Nanobody design against a Rhodobacter DUF1127 domain-containing protein

The target, a DUF1127 domain-containing protein from Rhodobacter: MTFATTLSLPRLPSMDSFARKIAQWREAWELHRKYLTLLDELQSMSNRDWDDIGQSRLNAHEIARQTIYGR

The starting binder, a nanobody (VHH) of 114 residues: QVQLVESGGGLVQAEGSLRLSCLVSGDTSRTIGMGWYRQAPGKQREFVARIMVGGSTTYADSVRGRFTISKDNSKKTLYLQMGSLQPEDTAVYYCRLWTGKSYWGQGTQVTVSS

Structure prediction before any mutation:
């Protein structure tokens, strides 16, 4: 009688965890790039453009953060 | 890039109501605000209403209390609910979107008859 232990190699939890961490880092990096792009665009706006939206150029960082990150 | 298409304009009697829609297509992830402007014949384009990221709204004094700006992010649509319309509200209404640039729609005609 032959006892064969056939192991289906399960997806290792640390490998799934690692893949999820990589995906999370990529998403965070993409959001940060969008934030920097938007911030550069806002800082390049004219004073008239800032008056048009009823905001101060001094609020550019907060506006970009709220737009990209929601906070 | 971003494109804006207004709709919902038309002819309406004084004291009537109308809802304008502005459909946004393209990448909206950097949208910091949207608004409505209008231009009556022979006049310069004027601000009507604005909604900013975070939800704060601003209205021109001439429309405050009669018009309501809102948006539906799932439909990528900006609205302007116009009530108690008067002949002086007759104009072409334009949707505007800000990112760090400004985008304009083609406009929709609103005509209020007495």
């Amino acid at each position: 009688m032959t006892f064969a232990t056939t192991l289906s190699l399960p997806r290792l939890p640390s490998m799934d965890s690692f893949a999820r961490k990589i995906a999370q880092w990529r998403e965070a990096w993409e959001l940060h790039r969008k934030y920097l792009t938007l911030l550069d665009e806002l800082q390049s706006m004219s004073n008239r453009d800032w008056d048009d939206i009823g905001q101060s150029r001094l609020n550019a960082h907060e506006i970009a953060r709220q737009t990209i990150y929601g906070r | 890039q971003v494109q804006l298409v207004e709709s919902g304009g038309g002819l309406v009697q004084a004291e009537g109501s109308l809802r304008l829609s502005c459909l946004v297509s393209g990448d909206t992830s950097r949208t910091i605000g949207m608004g409505w402007y209008r231009q009556a014949p022979g006049k310069q384009r004027e601000f009507v209403a604005r909604i900013m990221v975070g939800g704060s709204t601003t209205y021109a004094d001439s429309v405050r209390g009669r018009f309501t700006i809102s948006k539906d992010n799932s439909k990528k649509t900006l609205y302007l609910q116009m009530g108690s319309l008067q002949p002086e509200d007759t104009a072409v209404y334009y949707c505007r979107l800000w990112t760090g640039k400004s985008y304009w729609g083609q406009g929709t005609q609103v005509t209020v008859s007495s």

The site is mostly helical. On the target, L38, L42, I53, I63 and I68 offer nonpolar surface, with charged and polar residues such as K34, E41, D52, Q66 and T67 around them. Residues are numbered sequentially along each chain, not by an antibody scheme.

In the starting binder's CDR1, I32 lies against target L38, L42, I63 and T67, while R30 touches L38 and forms a salt bridge with E41. In CDR2, R50 hydrogen-bonds to the target backbone at D52 and I53, both R50 and M52 rest on I53, and V53 meets Q66 and T67. In CDR3, R96 pairs with target D52 and W98 leans on I53.

All structures and outcomes here are model predictions, not measurements. Every substitution is in the binder, and each variant is built on and compared with the parent, the best design up to that point.

The first variant, R50→H + R96→Q, ranks far worse than the parent. The model cannot place it on the target with confidence, so only the old contacts can be read. Histidine is too short to be likely to reproduce R50's hydrogen bonds to the target backbone, and neutral glutamine cannot form R96's salt bridge with target D52. Either loss could matter, and the pair does not separate them.

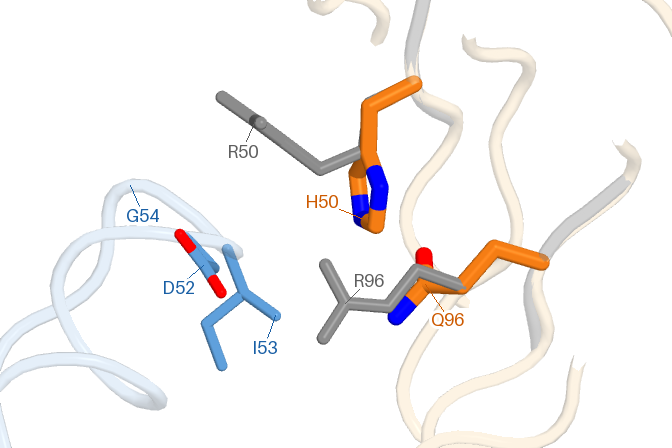
R50→H + R96→Q laid onto the parent's pose near target D52, I53 and G54, with old side chains in gray, new ones in orange and target residues in blue. Throughout, dashed lines are the polar contacts of just the one model drawn; the text goes by what most predictions agree on, which may be fewer bonds.

With I32→Y + V53→T, computed binding goes down sharply, and again no reliable pose emerges. Tyrosine brings a large ring and a hydroxyl to the spot where I32 fits among target L38, L42, I63 and T67. Threonine keeps valine's shape but makes the contact with target Q66 and T67 more polar. The first change looks the more disruptive, though this variant alone cannot show it.

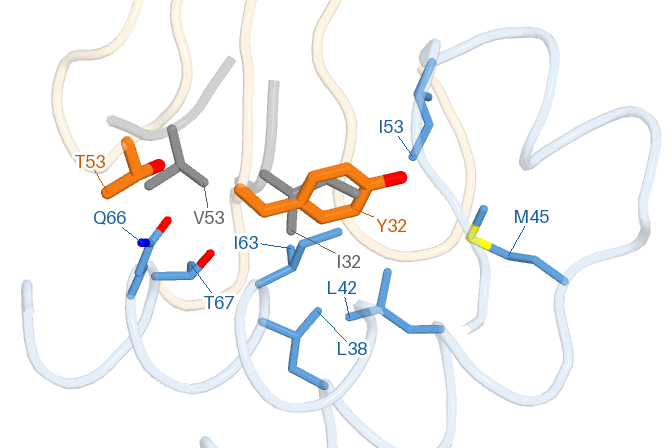
I32→Y + V53→T with target L38, L42, I63, Q66 and T67.

R30→S + G100→A leaves predicted affinity about where it was. Serine gives up the salt bridge with target E41 and only grazes L38 and T67, while alanine in CDR3 settles against E41 and M45, which glycine hardly reached. Elsewhere, binder M52 gains contact with target Q55, I32 loses L38, and R50 loses its hydrogen bond to the D52 backbone. Gains and losses may cancel, but the bridge to E41 seems dispensable. The parent stays.

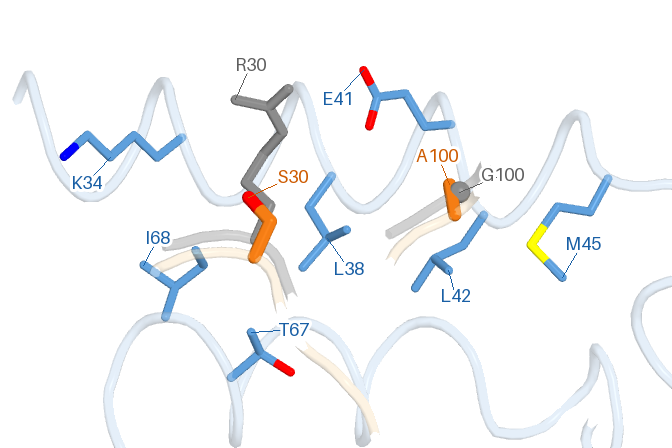
R30→S + G100→A with target L38, E41, M45 and T67.

S29→E is predicted to be tolerated, with no real change in rank. The CDR1 serine only brushes target K34, T67 and I68, whereas glutamate lies along K34 and forms a salt bridge with it. An ion pair at the edge of an interface may gain little over what both charges already get from water. The substitution is not kept.

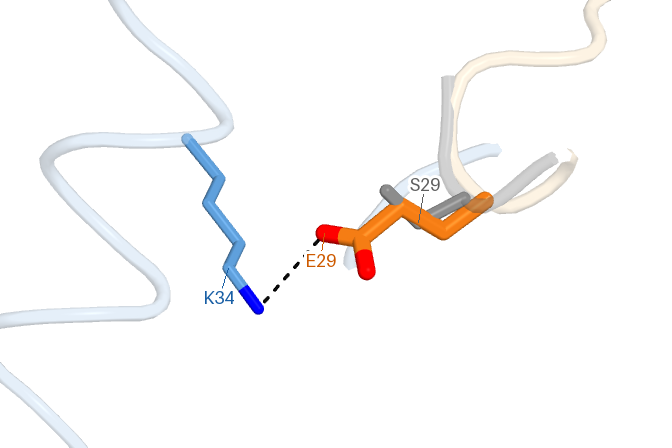
S29→E beside target K34.

For R50→T + W98→N, predicted affinity falls steeply, and the placement of the binder becomes uncertain. Both old side chains cover target I53, and R50 also bonds to the backbone there. Two small polar replacements probably leave this nonpolar residue poorly covered, although their separate costs are unknown.

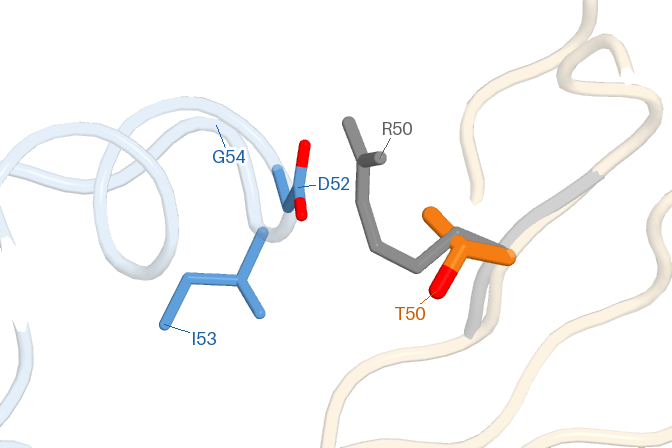
R50→T laid onto the parent's pose near target D52, I53 and G54.

I32→Y on its own ranks far worse. No dependable pose is found, so the tyrosine is enough to account for the earlier result with V53→T. The likely reason is shape: the patch formed by target L38, L42, I63 and T67 suits a compact aliphatic side chain and may lack room for a rigid ring.

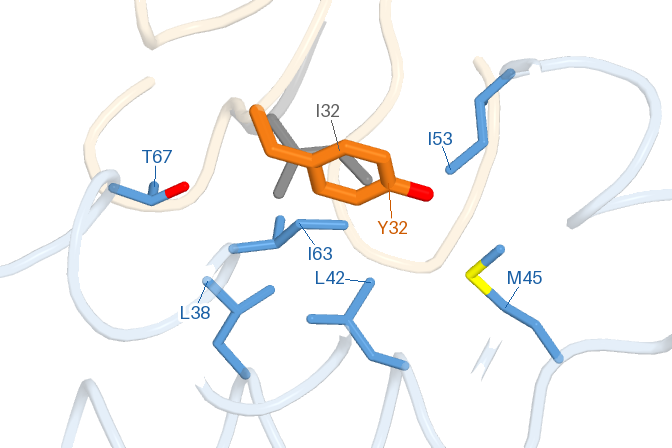
I32→Y among target L38, L42, I63 and T67.

The pair I32→E + W98→Y is predicted to be severely damaging, and the model settles on no clear arrangement of the complex. Glutamate would put a charge into the largely nonpolar patch that I32 fills, which is usually costly. Tyrosine keeps an aromatic ring for target I53 and seems the milder change, but neither is tested alone.

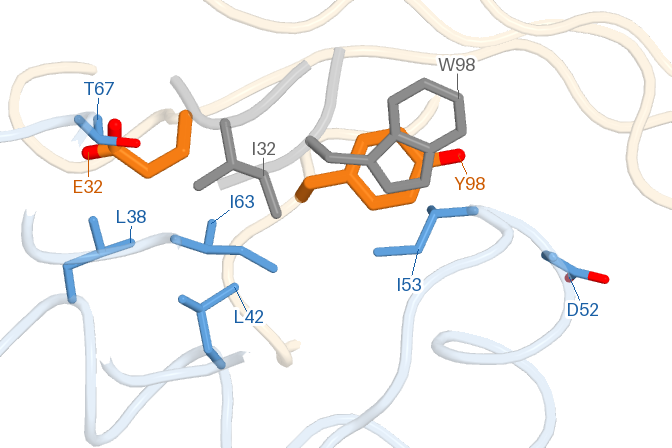
I32→E + W98→Y with target L38, L42, D52, I53, I63 and T67.

With S29→Y, computed binding goes up. Where serine made only glancing contact, tyrosine lies against both target K34 and I68. Its ring can cover the hydrocarbon stretch of the lysine together with the isoleucine. Since glutamate paired with K34 to no benefit, the gain probably comes from covering nonpolar surface. This variant becomes the parent.

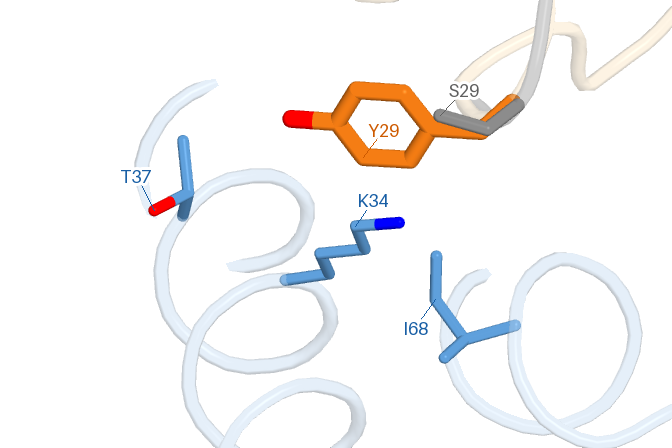
S29→Y with target K34, T37 and I68.

W98→T ranks worse than the new parent. Threonine still touches target I53, and binder M52 picks up Q55, but the salt bridge between binder R96 and target D52 disappears. The broad tryptophan ring may both cover I53 more fully and help hold R96 in place. W98 is retained.

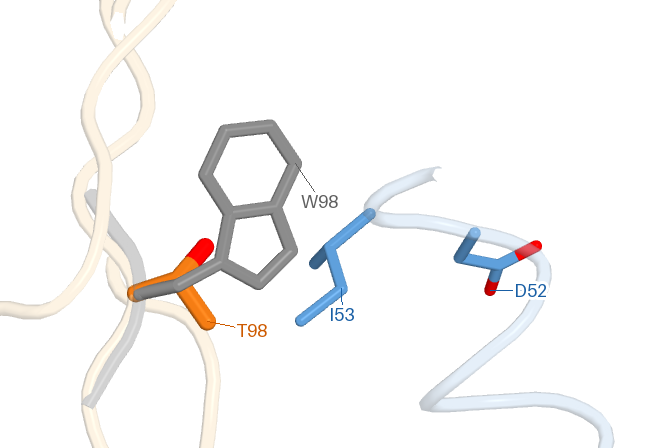
W98→T with target D52 and I53.

R50→P + G100→D sends computed binding far down and leaves no trustworthy pose. Proline cannot make the arginine's hydrogen bonds and may distort the strand leading into CDR2. Aspartate brings a negative charge to a position close to target E41, L42 and M45, where it could be repelled or poorly solvated. Either could explain the result.

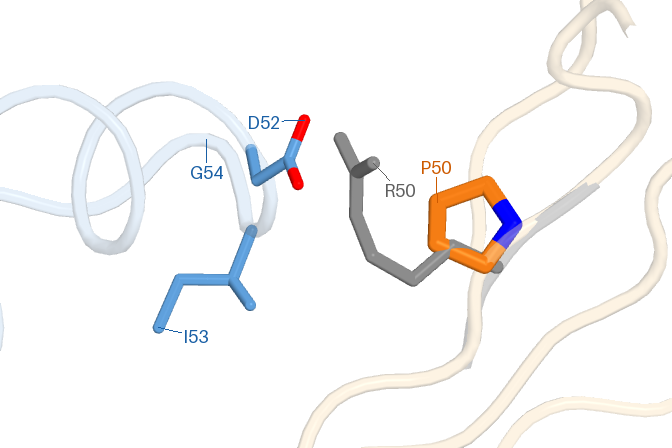
R50→P laid onto the parent's pose near target D52, I53 and G54.

Predicted affinity rises with R30→N. In the current parent, the arginine lies against target E41 and forms a salt bridge with it, while the asparagine drops both interactions and rests on L38. A shorter, neutral side chain may fit this edge more easily than a long, flexible one, though the contacts do not fully explain the gain. The result agrees with the earlier tolerance of R30→S + G100→A, and N30 joins Y29 in the parent.

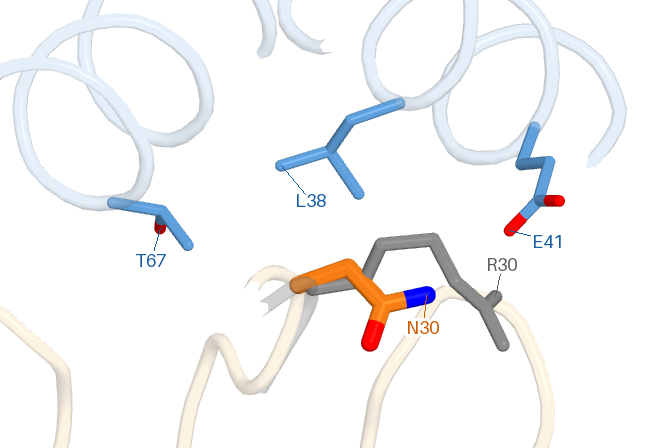
R30→N with target L38, E41 and T67.

T28→A + R50→L ranks far worse. Position 28 in CDR1 has no lasting contact with the target before or after. Leucine at 50 stays against target I53 but cannot hydrogen-bond to the backbone of D52 and I53. That loss is the visible change, yet removing the threonine could also alter the shape of CDR1, so the cause remains open.

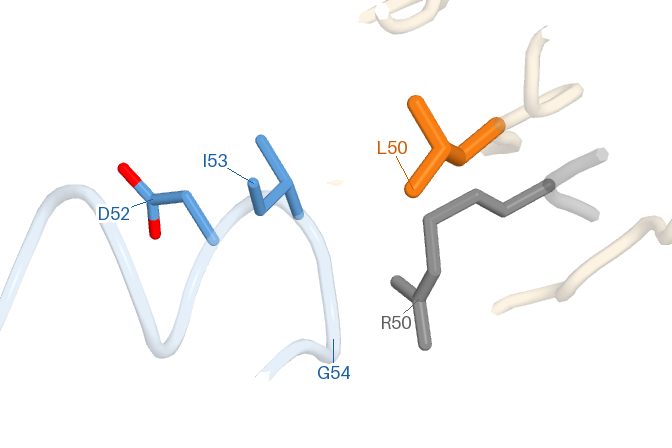
R50→L with target D52, I53 and G54.

G33→A makes no appreciable difference to computed binding. Neither glycine nor alanine holds a steady contact with the target, and the only change is that binder M52 reaches target Q55. There appears to be room for a methyl group here, with no evident benefit in this parent, and it is not carried forward.

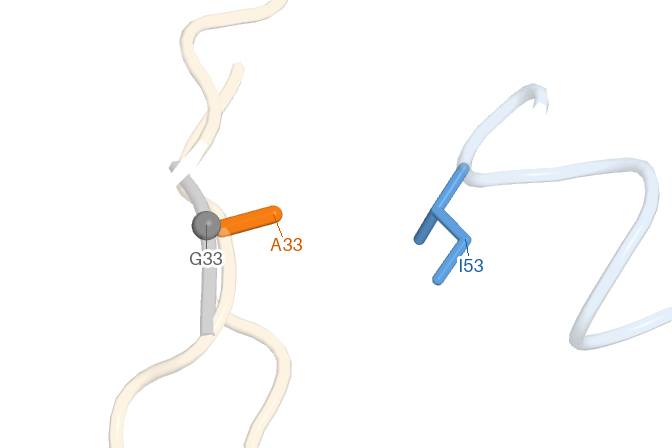
G33→A near target I53.

With V53→T + G54→D, predicted affinity falls. Threonine keeps the contact with target T67 but loses Q66, and aspartate skims Q66 just as the glycine did. The added polar groups find no new partner, and replacing glycine may strain the CDR2 turn. The cost cannot be assigned to either substitution alone.

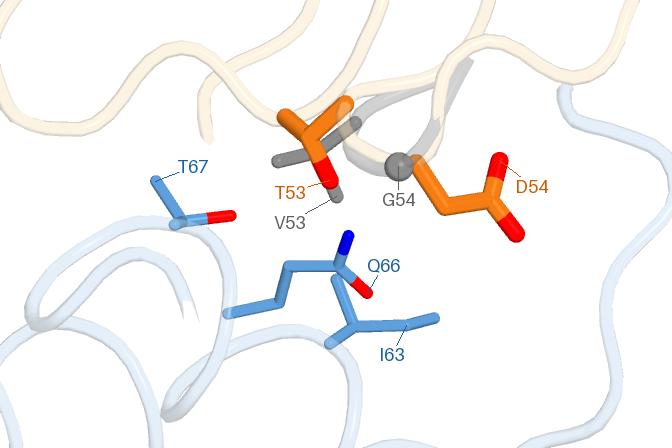
V53→T + G54→D with target I63, Q66 and T67.

G33→A + R50→L is predicted to be advantageous. Leucine again rests on target I53 without the backbone hydrogen bonds, but now A33 lightly touches I53 as well, and binder M52 extends to target Q55. Alanine alone changed little, and leucine alongside T28→A ranked far worse. One reading is that the methyl group fills space left by the arginine and completes a nonpolar surface around I53. Another is that T28→A caused the earlier drop and leucine is useful by itself. R50→L is never tested alone, so the credit belongs to the pair, and both enter the parent.

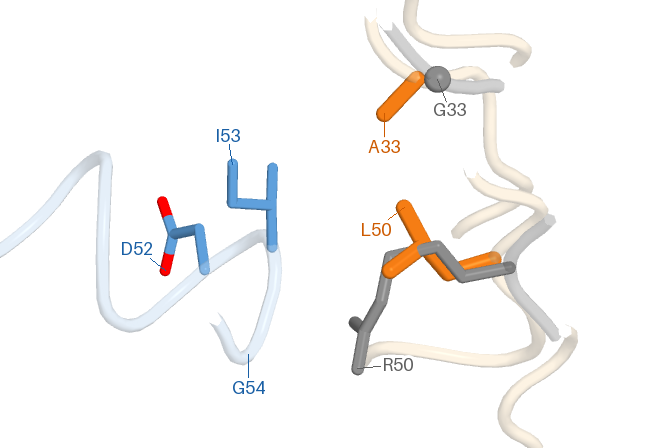
G33→A + R50→L with target D52, I53 and G54.

G100→I is predicted to be highly damaging, and the binder no longer has a well-defined pose. Glycine only just reaches target E41, L42 and M45, and alanine was accommodated there in the variant with R30→S. A bulky, branched side chain probably exceeds the available space or forces CDR3 into another shape.

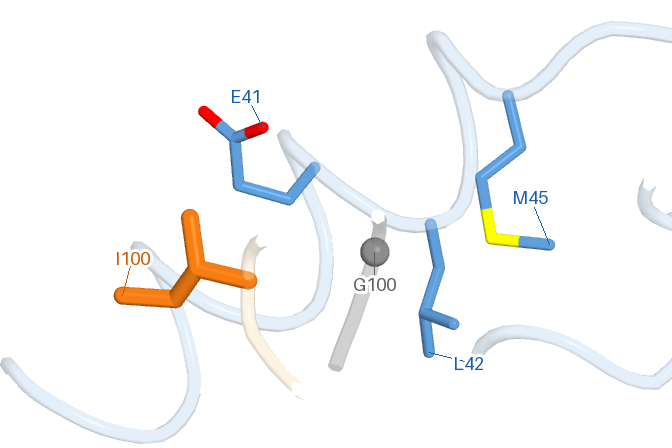
G100→I with target E41, L42 and M45.

Under L50→M, computed binding goes down by a wide margin. Methionine touches target I53 just as leucine does, so the contacts do not explain the drop. Leucine's branched shape may fit better than a longer, more flexible chain, and nonpolar character alone does not appear to be enough.

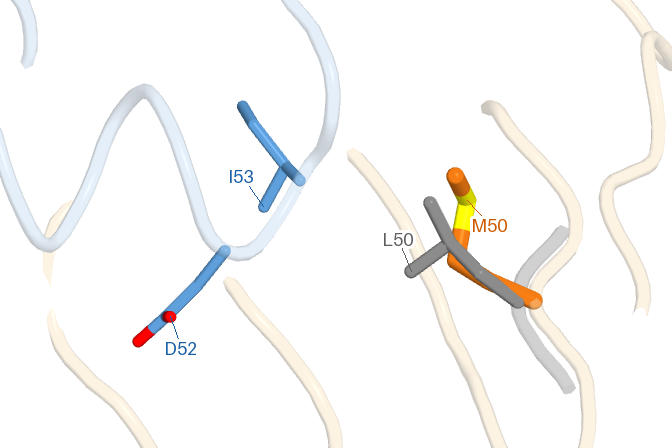
L50→M with target D52 and I53.

The best design overall carries S29→Y + R30→N + G33→A + R50→L. It ranks far better than the starting nanobody, and its interface is predicted with confidence.

Its sequence is: QVQLVESGGGLVQAEGSLRLSCLVSGDTYNTIAMGWYRQAPGKQREFVALIMVGGSTTYADSVRGRFTISKDNSKKTLYLQMGSLQPEDTAVYYCRLWTGKSYWGQGTQVTVSS

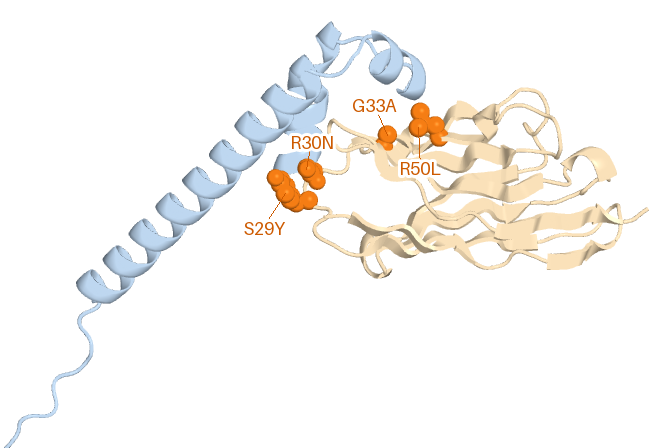
The whole final complex, with the target in pale blue, the binder in pale orange and the side chains that differ from the start as orange spheres.

Against this target, the predictions favor a binder that closely covers two nonpolar areas. One is the patch of target L38, L42, I63 and T67, which takes a compact aliphatic residue, I32. The other is target I53, surrounded by binder L50, M52 and the large aromatic W98, with R96 pairing with the neighboring target D52. At position 50, leucine is favored in company with A33, and arginine is the only other residue seen to work in the models. Around these areas, the favored choices are tyrosine at 29 across target K34 and I68, a short neutral asparagine at 30 against L38, and valine at 53, followed by glycine, against Q66 and T67.

The predictions argue against tyrosine at 32, threonine at 98, methionine at 50 and a bulky residue at 100, which is best kept small. They also disfavor a charge at 32 or 100, a small polar residue or proline at 50, and added polarity at 53 and 54, though that evidence comes only from paired substitutions. Salt bridges to target K34 and E41 bring no predicted advantage, and the models prefer contact with the nonpolar surface beside them.